# Fitting a minibinder to a ChsH2 zinc ribbon protein

This site asks a binder to do two kinds of chemistry at once: satisfy the backbone hydrogen-bonding groups along a strand edge, and cover a neighbouring surface rich in aromatic rings and bordered by positive charges. The target is a ChsH2 rubredoxin-like zinc ribbon domain-containing protein from Candidatus Marsarchaeota, possibly represented here by a single domain.

Target sequence: MKLQEIKQIYQKSIDSNLLPFIECDACGHKFFYPRARCPRCFSNKLQVKNSAGVGSVFSYTKFNTKSGESVIYAIIELAEGVRMYSNVFAQRIYVGLRVKAIFKELKGKRVVYFEEEGA

Starting minibinder, 80 residues: QVRINFPHKLPDGTIVNGEFVHKDGSEKMPRKAFIGYMMLVYLKLLNGEIDQLEAQRLLEEAEDMSDEELEKKYDELANQ

The predicted pose of the binder on its target:
């Protein structure tokens, strides 16, 4: 499967409120950023899968904008063991906070964000 | 958990004070250069200059860079 085909699958999944990732069938490595070959073993035996959309905060940066709005940009570890960067919308933030995927528009593009699970 | 607080000057001249918190026992502790780059990448994403997948690519690429490489990447991205 070519990279452009994988990116098209990602776009369709995200447009349908699904969070895609890739699993390598040769070595079992799982990763978020779409690639045509496994970054661990270079196999092209890859499957696009959808995450359950739940995980926990692995790390985060928190800062305030000039308007005083609090921004949290984080590394999320998905239940499948995949890590990705995204915003978190939460009243309180800490490492290990459980989160779930939400889908929103940013500058005309649908993006995956996270919010505190049970919010 | 490891907590770092520091001021950071963004390309538009804005000074932000923030905190970075990282899981204890991770193999590699993020450095100030990476945290600064992470904030720049986020601002580019927020402004619509890059999309979410490009932000992911830039940050994954940067995870293994030296401070010197990160400073160069920061300057390149800030001056686009």
């Amino acid at each position: 499967m070519k990279l452009q085909e994988i990116k098209q699958i990602y776009q369709k999944s995200i447009d349908s409120n699904l969070l895609p990732f890739i699993e390598c069938d040769a070595c079992g490595h799982k990763f978020f950023y779409p690639r045509a070959r496994c970054p661990r073993c270079f196999s092209n035996k890859l499957q696009v899968k959808n995450s359950a959309g739940v995980g926990s905060v692995f790390s985060y940066t928190k800062f305030n904008t000039k308007s005083g709005e609090s921004v949290i940009y984080a590394i999320i570890e998905l239940a499948e063991g995949v890590r990705m960067y995204s915003n978190v919308f939460a009243q309180r933030i800490y490492v290990g906070l459980r989160v779930k995927a939400i889908f929103k528009e940013l500058k005309g593009k649908r993006v995956v964000y996270f919010e505190e699970e049970g919010a | 958990q490891v907590r770092i607080n520091f001021p950071h000057k963004l390309p538009d001249g804005t000074i932000v004070n923030g905190e970075f918190v990282h899981k204890d026992g991770s193999e590699k502790m993020p450095r100030k250069a990476f945290i600064g780059y992470m904030m720049l990448v986020y601002l580019k994403l927020l402004n619509g200059e890059i999309d979410q997948l490009e932000a992911q690519r830039l940050l994954e690429e940067a995870e293994d860079m030296s401070d010197e490489e990160l400073e160069k990447k920061y300057d390149e991205l800030a001056n686009q």

The structures and binding outcomes are all predictions, with no experimental measurements behind them.

The binder's second strand pairs with the target's backbone around Tyr60 and Lys62. Its first helix lies against target Phe63, Tyr73 and Tyr85, and its second reaches target Phe32 and Tyr33. Each trial alters the incumbent, the best design so far, and is judged against it.

## Trial 1: K23P

What K23P does to predicted binding is strengthen it. Binder Lys23, in the loop after the second strand, rests against target Phe58 and Val95 and shares a backbone hydrogen bond with Phe58. Proline keeps the packing but gives up that bond. Nearby, binder Glu19 trades a hydrogen bond to target Thr61 for one to Tyr60.

These contacts do not obviously add up to a gain, though proline may help by restricting the loop to a suitable shape. K23P is carried forward.

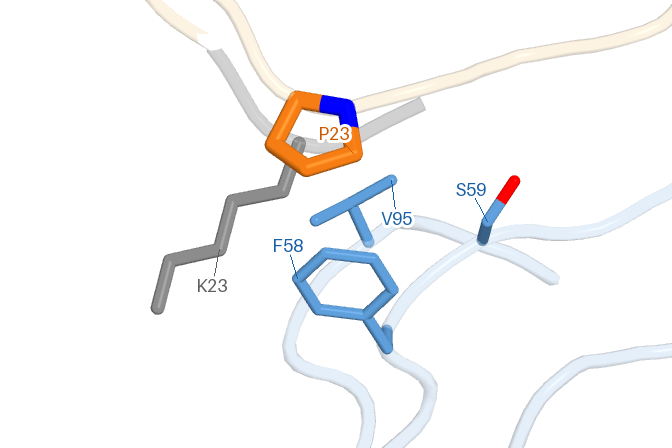
K23P beside target Phe58, Ser59 and Val95, with the old side chain in gray, the new one in orange and target residues in blue. Dashes in these pictures mark polar contacts in a single prediction; the text counts only contacts that most of the models share.

## Trial 2: N17M and Q52F

Here N17M and Q52F are examined together, and modelled binding is greatly diminished. On the binder's second strand, position 17 only grazes the target as either residue. Binder Gln52, in the second helix, lies against target Val111 and Val112 and hydrogen-bonds to the Val112 backbone. Phenylalanine reaches target Phe32 and Met84, but its ring cannot make that bond.

Losing the amide is a plausible cause, although the paired changes cannot be separated. Neither is kept.

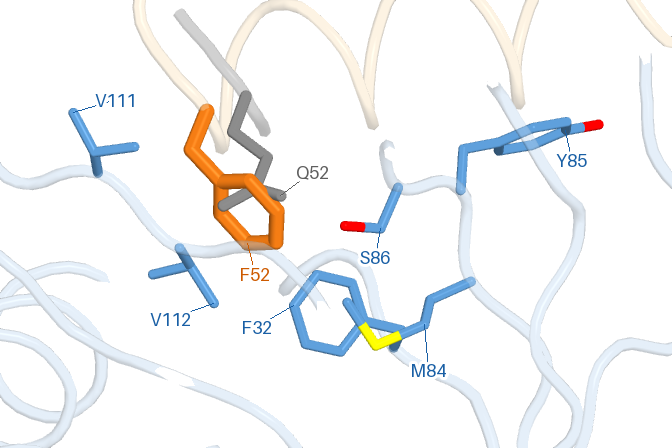
Q52F among target Phe32, Met84, Val111 and Val112.

## Trial 3: G48A and Q56V

Swapped into the incumbent, G48A and Q56V impair predicted binding. Alanine in the binder's loop makes fuller contact with target Lys107 than glycine does. In the binder's second helix, Gln56 stretches past target Phe32, Tyr33 and Met84 to hydrogen-bond with the Tyr85 backbone. The shorter, nonpolar valine retains Phe32 and Tyr33 but loses both Met84 and the bond, which may outweigh anything the alanine adds. The incumbent stands.

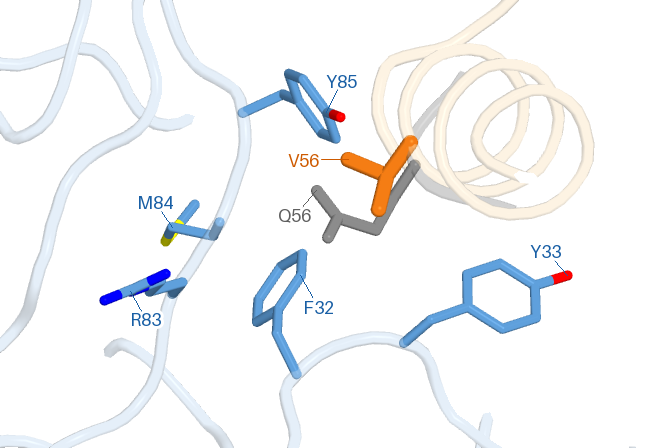
Q56V with target Phe32, Tyr33, Met84 and Tyr85.

## Trial 4: M38L and L46E

The variant carrying M38L and L46E gains predicted affinity. Both changes lie in the binder's first helix. Leu38 preserves methionine's contacts with target Tyr73 and Tyr85 and adds Thr61, while position 46 stays at the fringe, near target Leu106 and Lys107. Binder Asp12 also picks up a salt bridge to target Lys66.

Leucine has less flexibility to lose on binding, and glutamate may suit the nearby positive charge, but neither can be credited alone. Both join the incumbent.

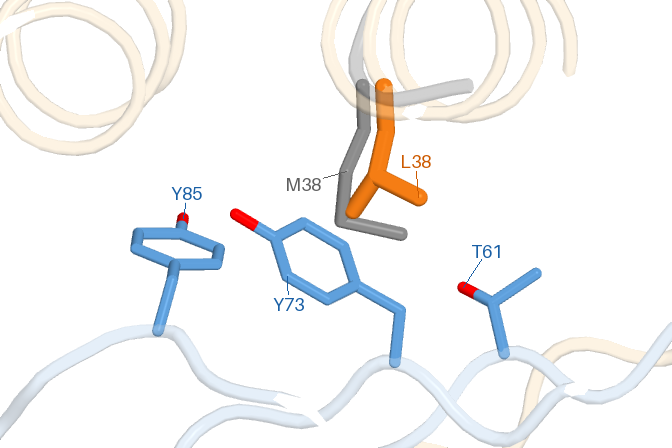
M38L against target Thr61, Tyr73 and Tyr85.

## Trial 5: Q56N

Q56N is flagged by the prediction as probably looser than the incumbent. Asparagine keeps the hydrogen bond to the backbone of target Tyr85 and still meets Phe32. Being one methylene shorter, it exchanges contact with target Tyr33 and Met84 for contact with Tyr85. Elsewhere, the salt bridge from binder Asp12 to target Lys66 disappears, as does a hydrogen bond from binder Tyr42 to target Asn87.

The cost could be local or could come from those distant losses. Glutamine stays.

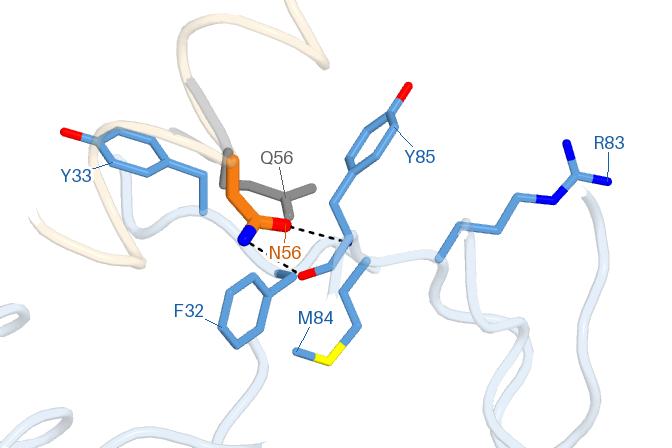
Q56N with target Phe32, Tyr33, Met84 and Tyr85.

## Trial 6: L59F

The bottom line on L59F is poorer computed binding. Binder Leu59, in the second helix, sits against target Tyr73 and Tyr85, and phenylalanine finds the same partners. Meanwhile binder Leu38 leaves target Thr61, and binder Tyr42 loses its bond to target Asn87. The larger ring may be nudging the neighbouring helix in a space that leucine already fills. The change is dropped.

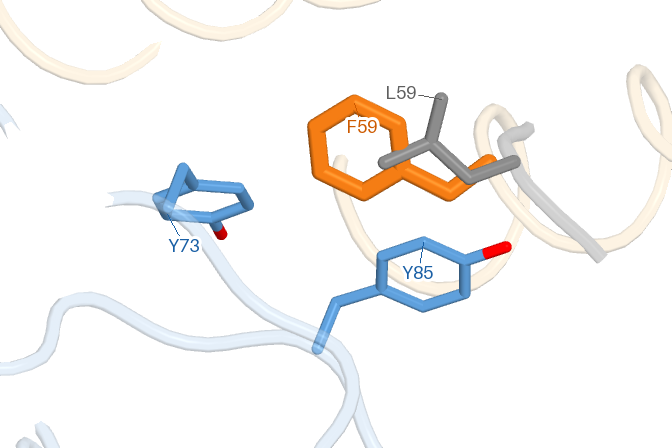
L59F against target Tyr73 and Tyr85.

## Trial 7: G18W and L45M

What G18W and L45M do to modelled binding is weaken it. Despite its bulk, tryptophan on the binder's second strand only brushes the target, much as glycine does. In the binder's first helix, Leu45 spans target Tyr73 and Leu106, whereas methionine holds only Tyr73. The strand also loses contacts, including that of binder Val16 with target Phe63. Either change could be responsible, and neither is retained.

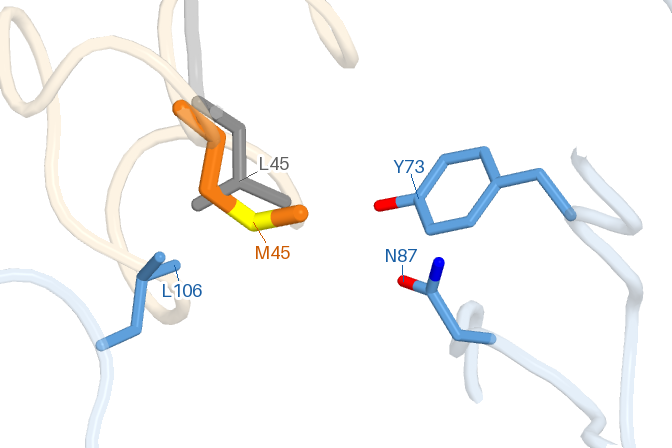
L45M near target Tyr73, Asn87 and Leu106.

## Trial 8: P7T

Here the change is P7T, and predicted binding is enhanced. Position 7 lies in the binder's first strand and has no persistent contact with the target before or after. On the second strand, however, binder Asn17 gains a backbone hydrogen bond with target Asn64, while in the first helix binder Leu38 slips off target Thr61.

Proline lacks a backbone NH and fits poorly in most sheets, whereas threonine favors them. The likely effect is indirect, with a more regular sheet pairing further along the target. P7T is carried forward.

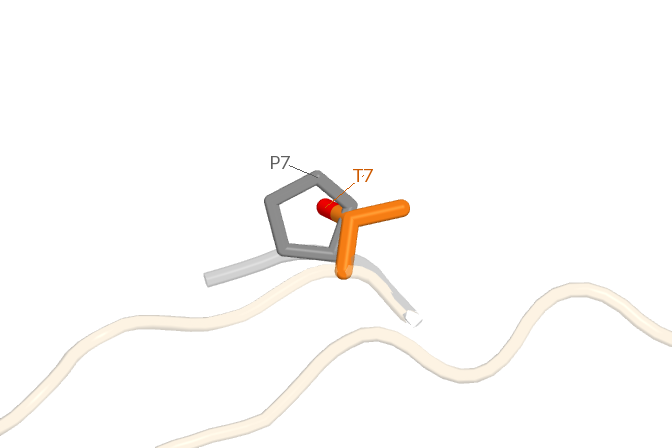
P7T on the binder, with no target residue near enough to be drawn.

## Trial 9: Q56N

Swapped into the new incumbent, Q56N does not appreciably alter predicted binding. The local exchange repeats that of trial 5: the bond to the target's Tyr85 backbone survives, and Tyr33 and Met84 are released. This time nothing is lost elsewhere, and binder Gln52 adds packing against target Val112. The earlier penalty therefore seems to depend on context more than on the shorter side chain itself. The incumbent keeps Gln56.

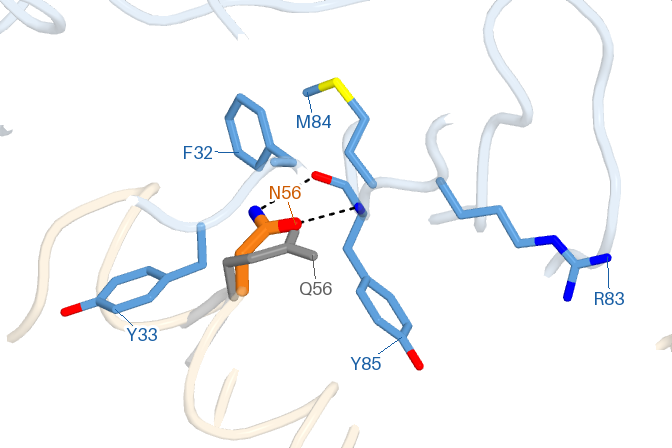
Q56N beside target Phe32, Tyr33, Arg83, Met84 and Tyr85.

## Trial 10: G48D

The G48D variant roughly keeps its predicted affinity. Where the binder's loop glycine merely skims target Lys107, aspartate lies against it and forms a salt bridge. Packing is lost elsewhere, between binder Leu38, Leu45 and Asp51 and target Tyr85, Leu106 and Lys109, respectively. A salt bridge at the rim competes with water and often earns little, so these effects may cancel. Glycine remains.

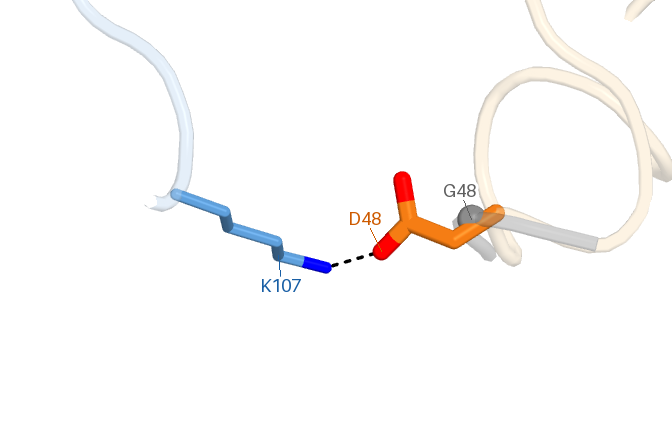
G48D next to target Lys107.

## Trial 11: H22N and Q52A

H22N with Q52A comes out of the prediction as probably looser than the incumbent. At the end of the binder's second strand, asparagine preserves the His22 hydrogen bond to target Ser59 but loses the ring's packing against Phe58 and Ser59. Alanine at binder position 52 hardly reaches target Val111 and forfeits the bond to the Val112 backbone.

As in trial 2, a decline accompanies the removal of Gln52, but again a second change shares the suspicion. Both are discarded.

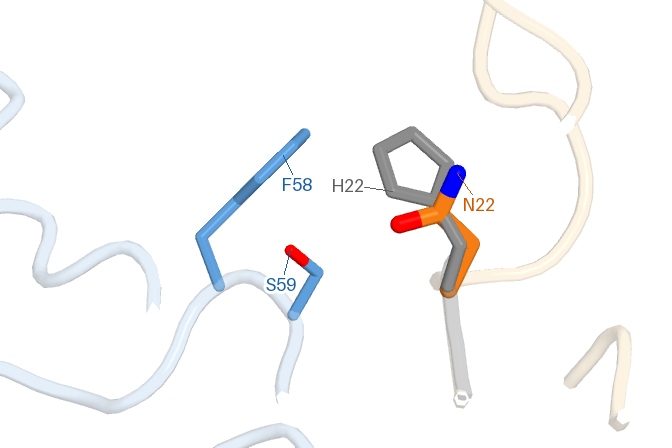
H22N beside target Phe58 and Ser59.

## Trial 12: L38K and E60Q

The bottom line on L38K with E60Q is that computed binding is essentially unaffected. Binder Lys38 covers target Tyr73 and Tyr85 as leucine does, and adds hydrogen bonds to Thr61 and the Tyr73 backbone. Lysine can do both because it has a hydrocarbon stem and a polar tip. In the binder's second helix, Gln60 gives up glutamate's salt bridge to target Arg35.

A gain may be offsetting a loss, or both changes may be nearly neutral. The incumbent is unchanged.

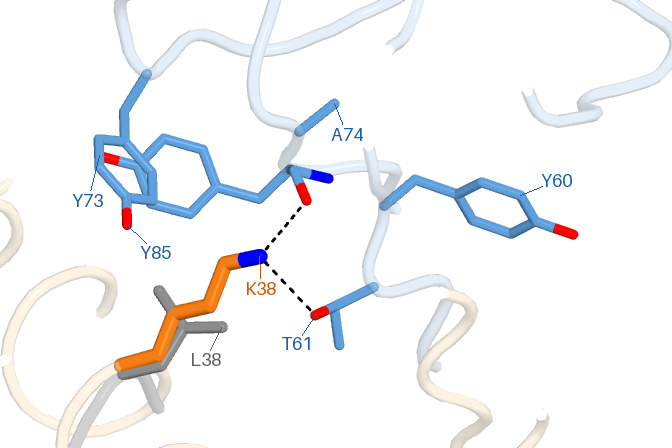
L38K among target Thr61, Tyr73, Ala74 and Tyr85.

## Trial 13: L53F and R57Q

What L53F and R57Q do to predicted binding is leave it about where it is. Both sit in the binder's second helix. Phenylalanine retains leucine's contacts with target Tyr10, Phe32 and Pro34 and extends to Ile14, while glutamine leans on target Tyr33 just as arginine does. Among the losses elsewhere is the salt bridge from binder Glu60 to target Arg35. There appears to be room for the larger ring, but the pair brings no net benefit and is not adopted.

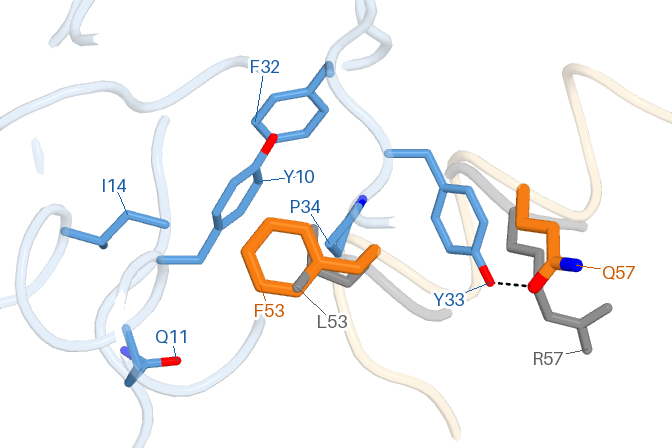
L53F and R57Q with target Tyr10, Ile14, Phe32, Tyr33 and Pro34.

## Trial 14: V21M and M39F

Here V21M and M39F are examined, and expected binding is diminished. Binder Val21 lies in the pairing strand. Methionine maintains its packing and backbone pairing with target Tyr60, but the hydrogen bonds from binder positions 21 and 22 to target Ser59 both go. In the binder's first helix, Phe39 keeps target Phe63 and loses Thr61.

A beta-branched valine may hold the strand in better shape, although the added bulk at position 39 could also be at fault. Neither change is kept.

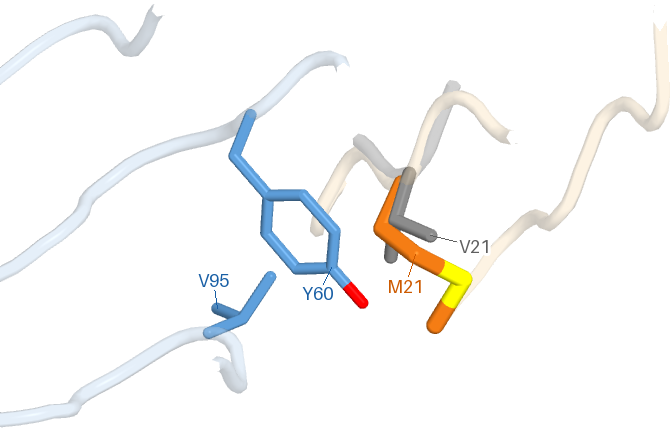
V21M near target Tyr60 and Val95.

## Trial 15: V21Y and L45V

Swapped into the incumbent, V21Y and L45V severely impair modelled binding. Binder Tyr21 stays paired with target Tyr60, but the bonds to target Ser59 vanish again, along with the pairing of binder Asn17 with target Asn64. Valine at binder position 45 falls short of target Tyr73 and scarcely meets Leu106. Loosening the strand and the helix together could explain the size of the drop, though it cannot be apportioned. The incumbent holds.

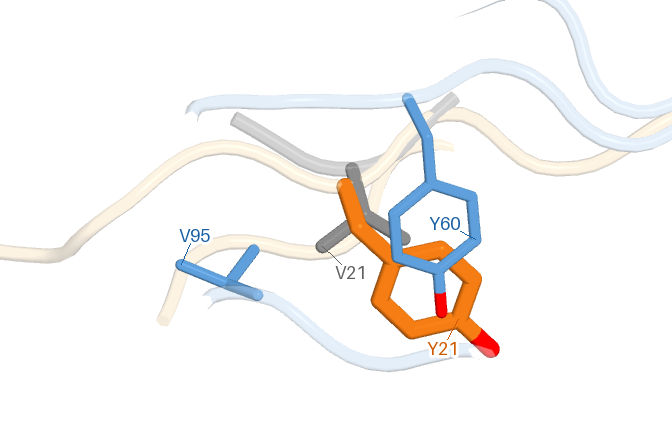
V21Y near target Tyr60 and Val95.

## Trial 16: R57L

The R57L variant keeps about the same computed affinity. Leucine rests on target Tyr33 as binder Arg57 does, and no other contact changes. Together with the glutamine in trial 13, this suggests that the position needs only some side-chain surface against the ring, with the charge dispensable. Arginine stays.

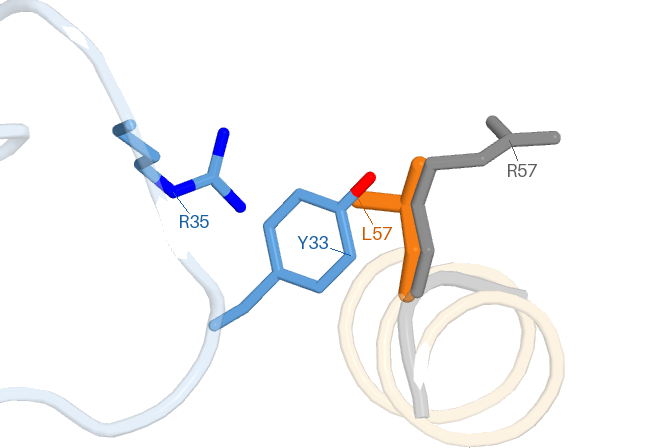
R57L beside target Tyr33 and Arg35.

## Trial 17: L38M and Q56N

L38M with Q56N is flagged as probably indistinguishable from the incumbent in predicted binding. Methionine, restored at binder position 38, keeps target Tyr73 and exchanges Tyr85 for Thr61. Binder Asn56 again holds the bond to the target's Tyr85 backbone while letting go of Tyr33 and Met84. That methionine is tolerated here is a further reason not to assign the gain in trial 4 to leucine alone. Neither change is carried forward.

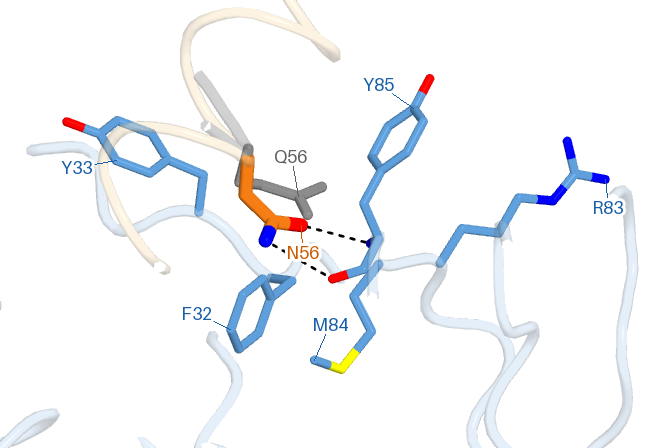
Q56N among target Phe32, Tyr33, Met84 and Tyr85.

## Trial 18: L45D

The bottom line on L45D is far poorer predicted binding. Binder Leu45 bridges target Tyr73 and Leu106, but aspartate makes no lasting contact, and the whole binder shifts on the target. Binder Leu38 comes away from target Tyr73 and Tyr85, while binder Tyr37 and Ile50 move onto Tyr73.

Stripping water from a short carboxylate to set it on a nonpolar patch is costly, and the complex probably rearranges to avoid doing so. Leucine is retained.

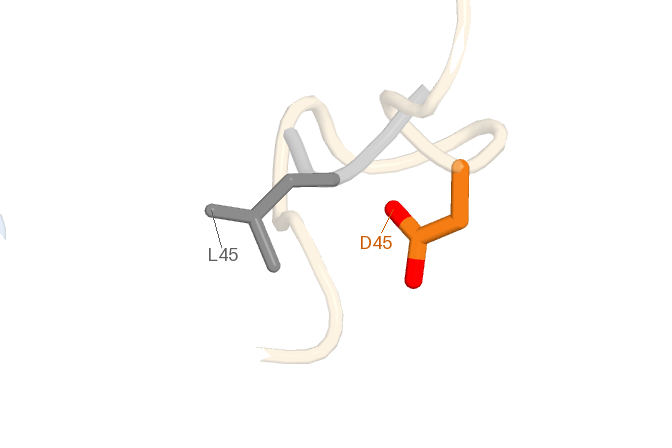
L45D with the old binder superimposed on the new pose and no target residue close enough to be drawn.

## Trial 19: Q56Y

What Q56Y does to predicted binding is weaken it. Tyrosine covers target Phe32, Tyr33 and Met84 as glutamine does, and adds packing against Tyr85. However, it bonds to the backbone of target Arg83 in place of Tyr85, and binder Leu38, Leu45 and Asp51 each lose packing. The ring may be too large to fit without disturbing its neighbours, or the original hydrogen bond may be the more useful one. The change is not kept.

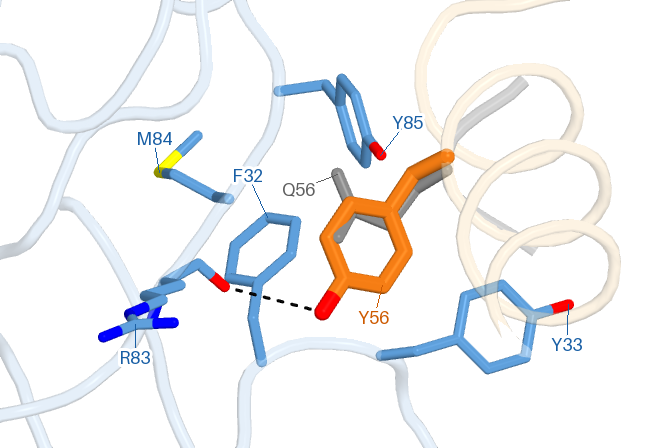
Q56Y with target Phe32, Tyr33, Arg83, Met84 and Tyr85.

## The final design

The best design is the incumbent from trial 8, which carries P7T, K23P, M38L and L46E. It is predicted to bind far better than the starting design, and its interface is modelled with confidence.

Final sequence: QVRINFTHKLPDGTIVNGEFVHPDGSEKMPRKAFIGYLMLVYLKLENGEIDQLEAQRLLEEAEDMSDEELEKKYDELANQ

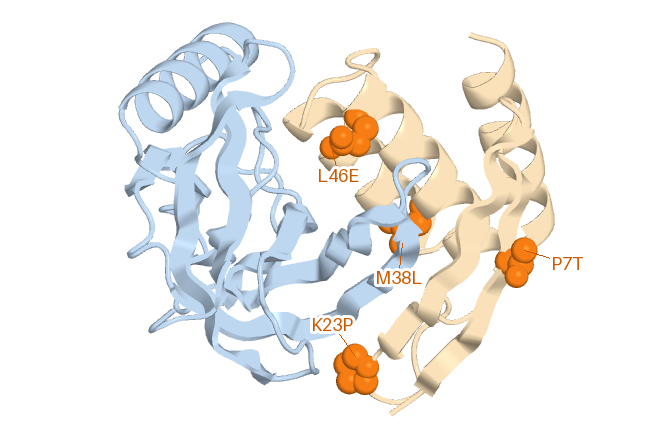
The whole final complex, with the target in pale blue, the binder in pale orange and side chains that differ from the start as orange spheres.

## What this target wants from a binder

The predictions favor a regular strand that pairs binder Asn17, Glu19 and Val21 with target Asn64, Lys62 and Tyr60. Threonine is preferred to proline at binder position 7 in the first strand, whereas proline is favored at loop position 23, against target Phe58. Binder Val21 and His22 look worth keeping, although they are only replaced alongside other changes.

Over target Tyr73, Tyr85 and Leu106, the predictions favor medium-sized aliphatic side chains, most clearly leucine at binder positions 45 and 59. Binder position 38 appears more permissive, accepting leucine, methionine or lysine in the combinations tried. Binder Met39 and Tyr42 extend this cover to target Phe63.

On the second helix, they favor amides that reach the target's backbone: binder Gln52 to target Val112, on the evidence of paired changes, and binder Gln56 to target Tyr85, with asparagine sometimes an adequate substitute at 56. Binder position 53 takes leucine or phenylalanine, position 57 tolerates varied chemistry, and an added salt bridge from position 48 brings no evident benefit.

The predictions argue against aromatic bulk at binder positions 56 and 59, against removing the amides at 52 and 56, and above all against putting a short acidic side chain in place of Leu45.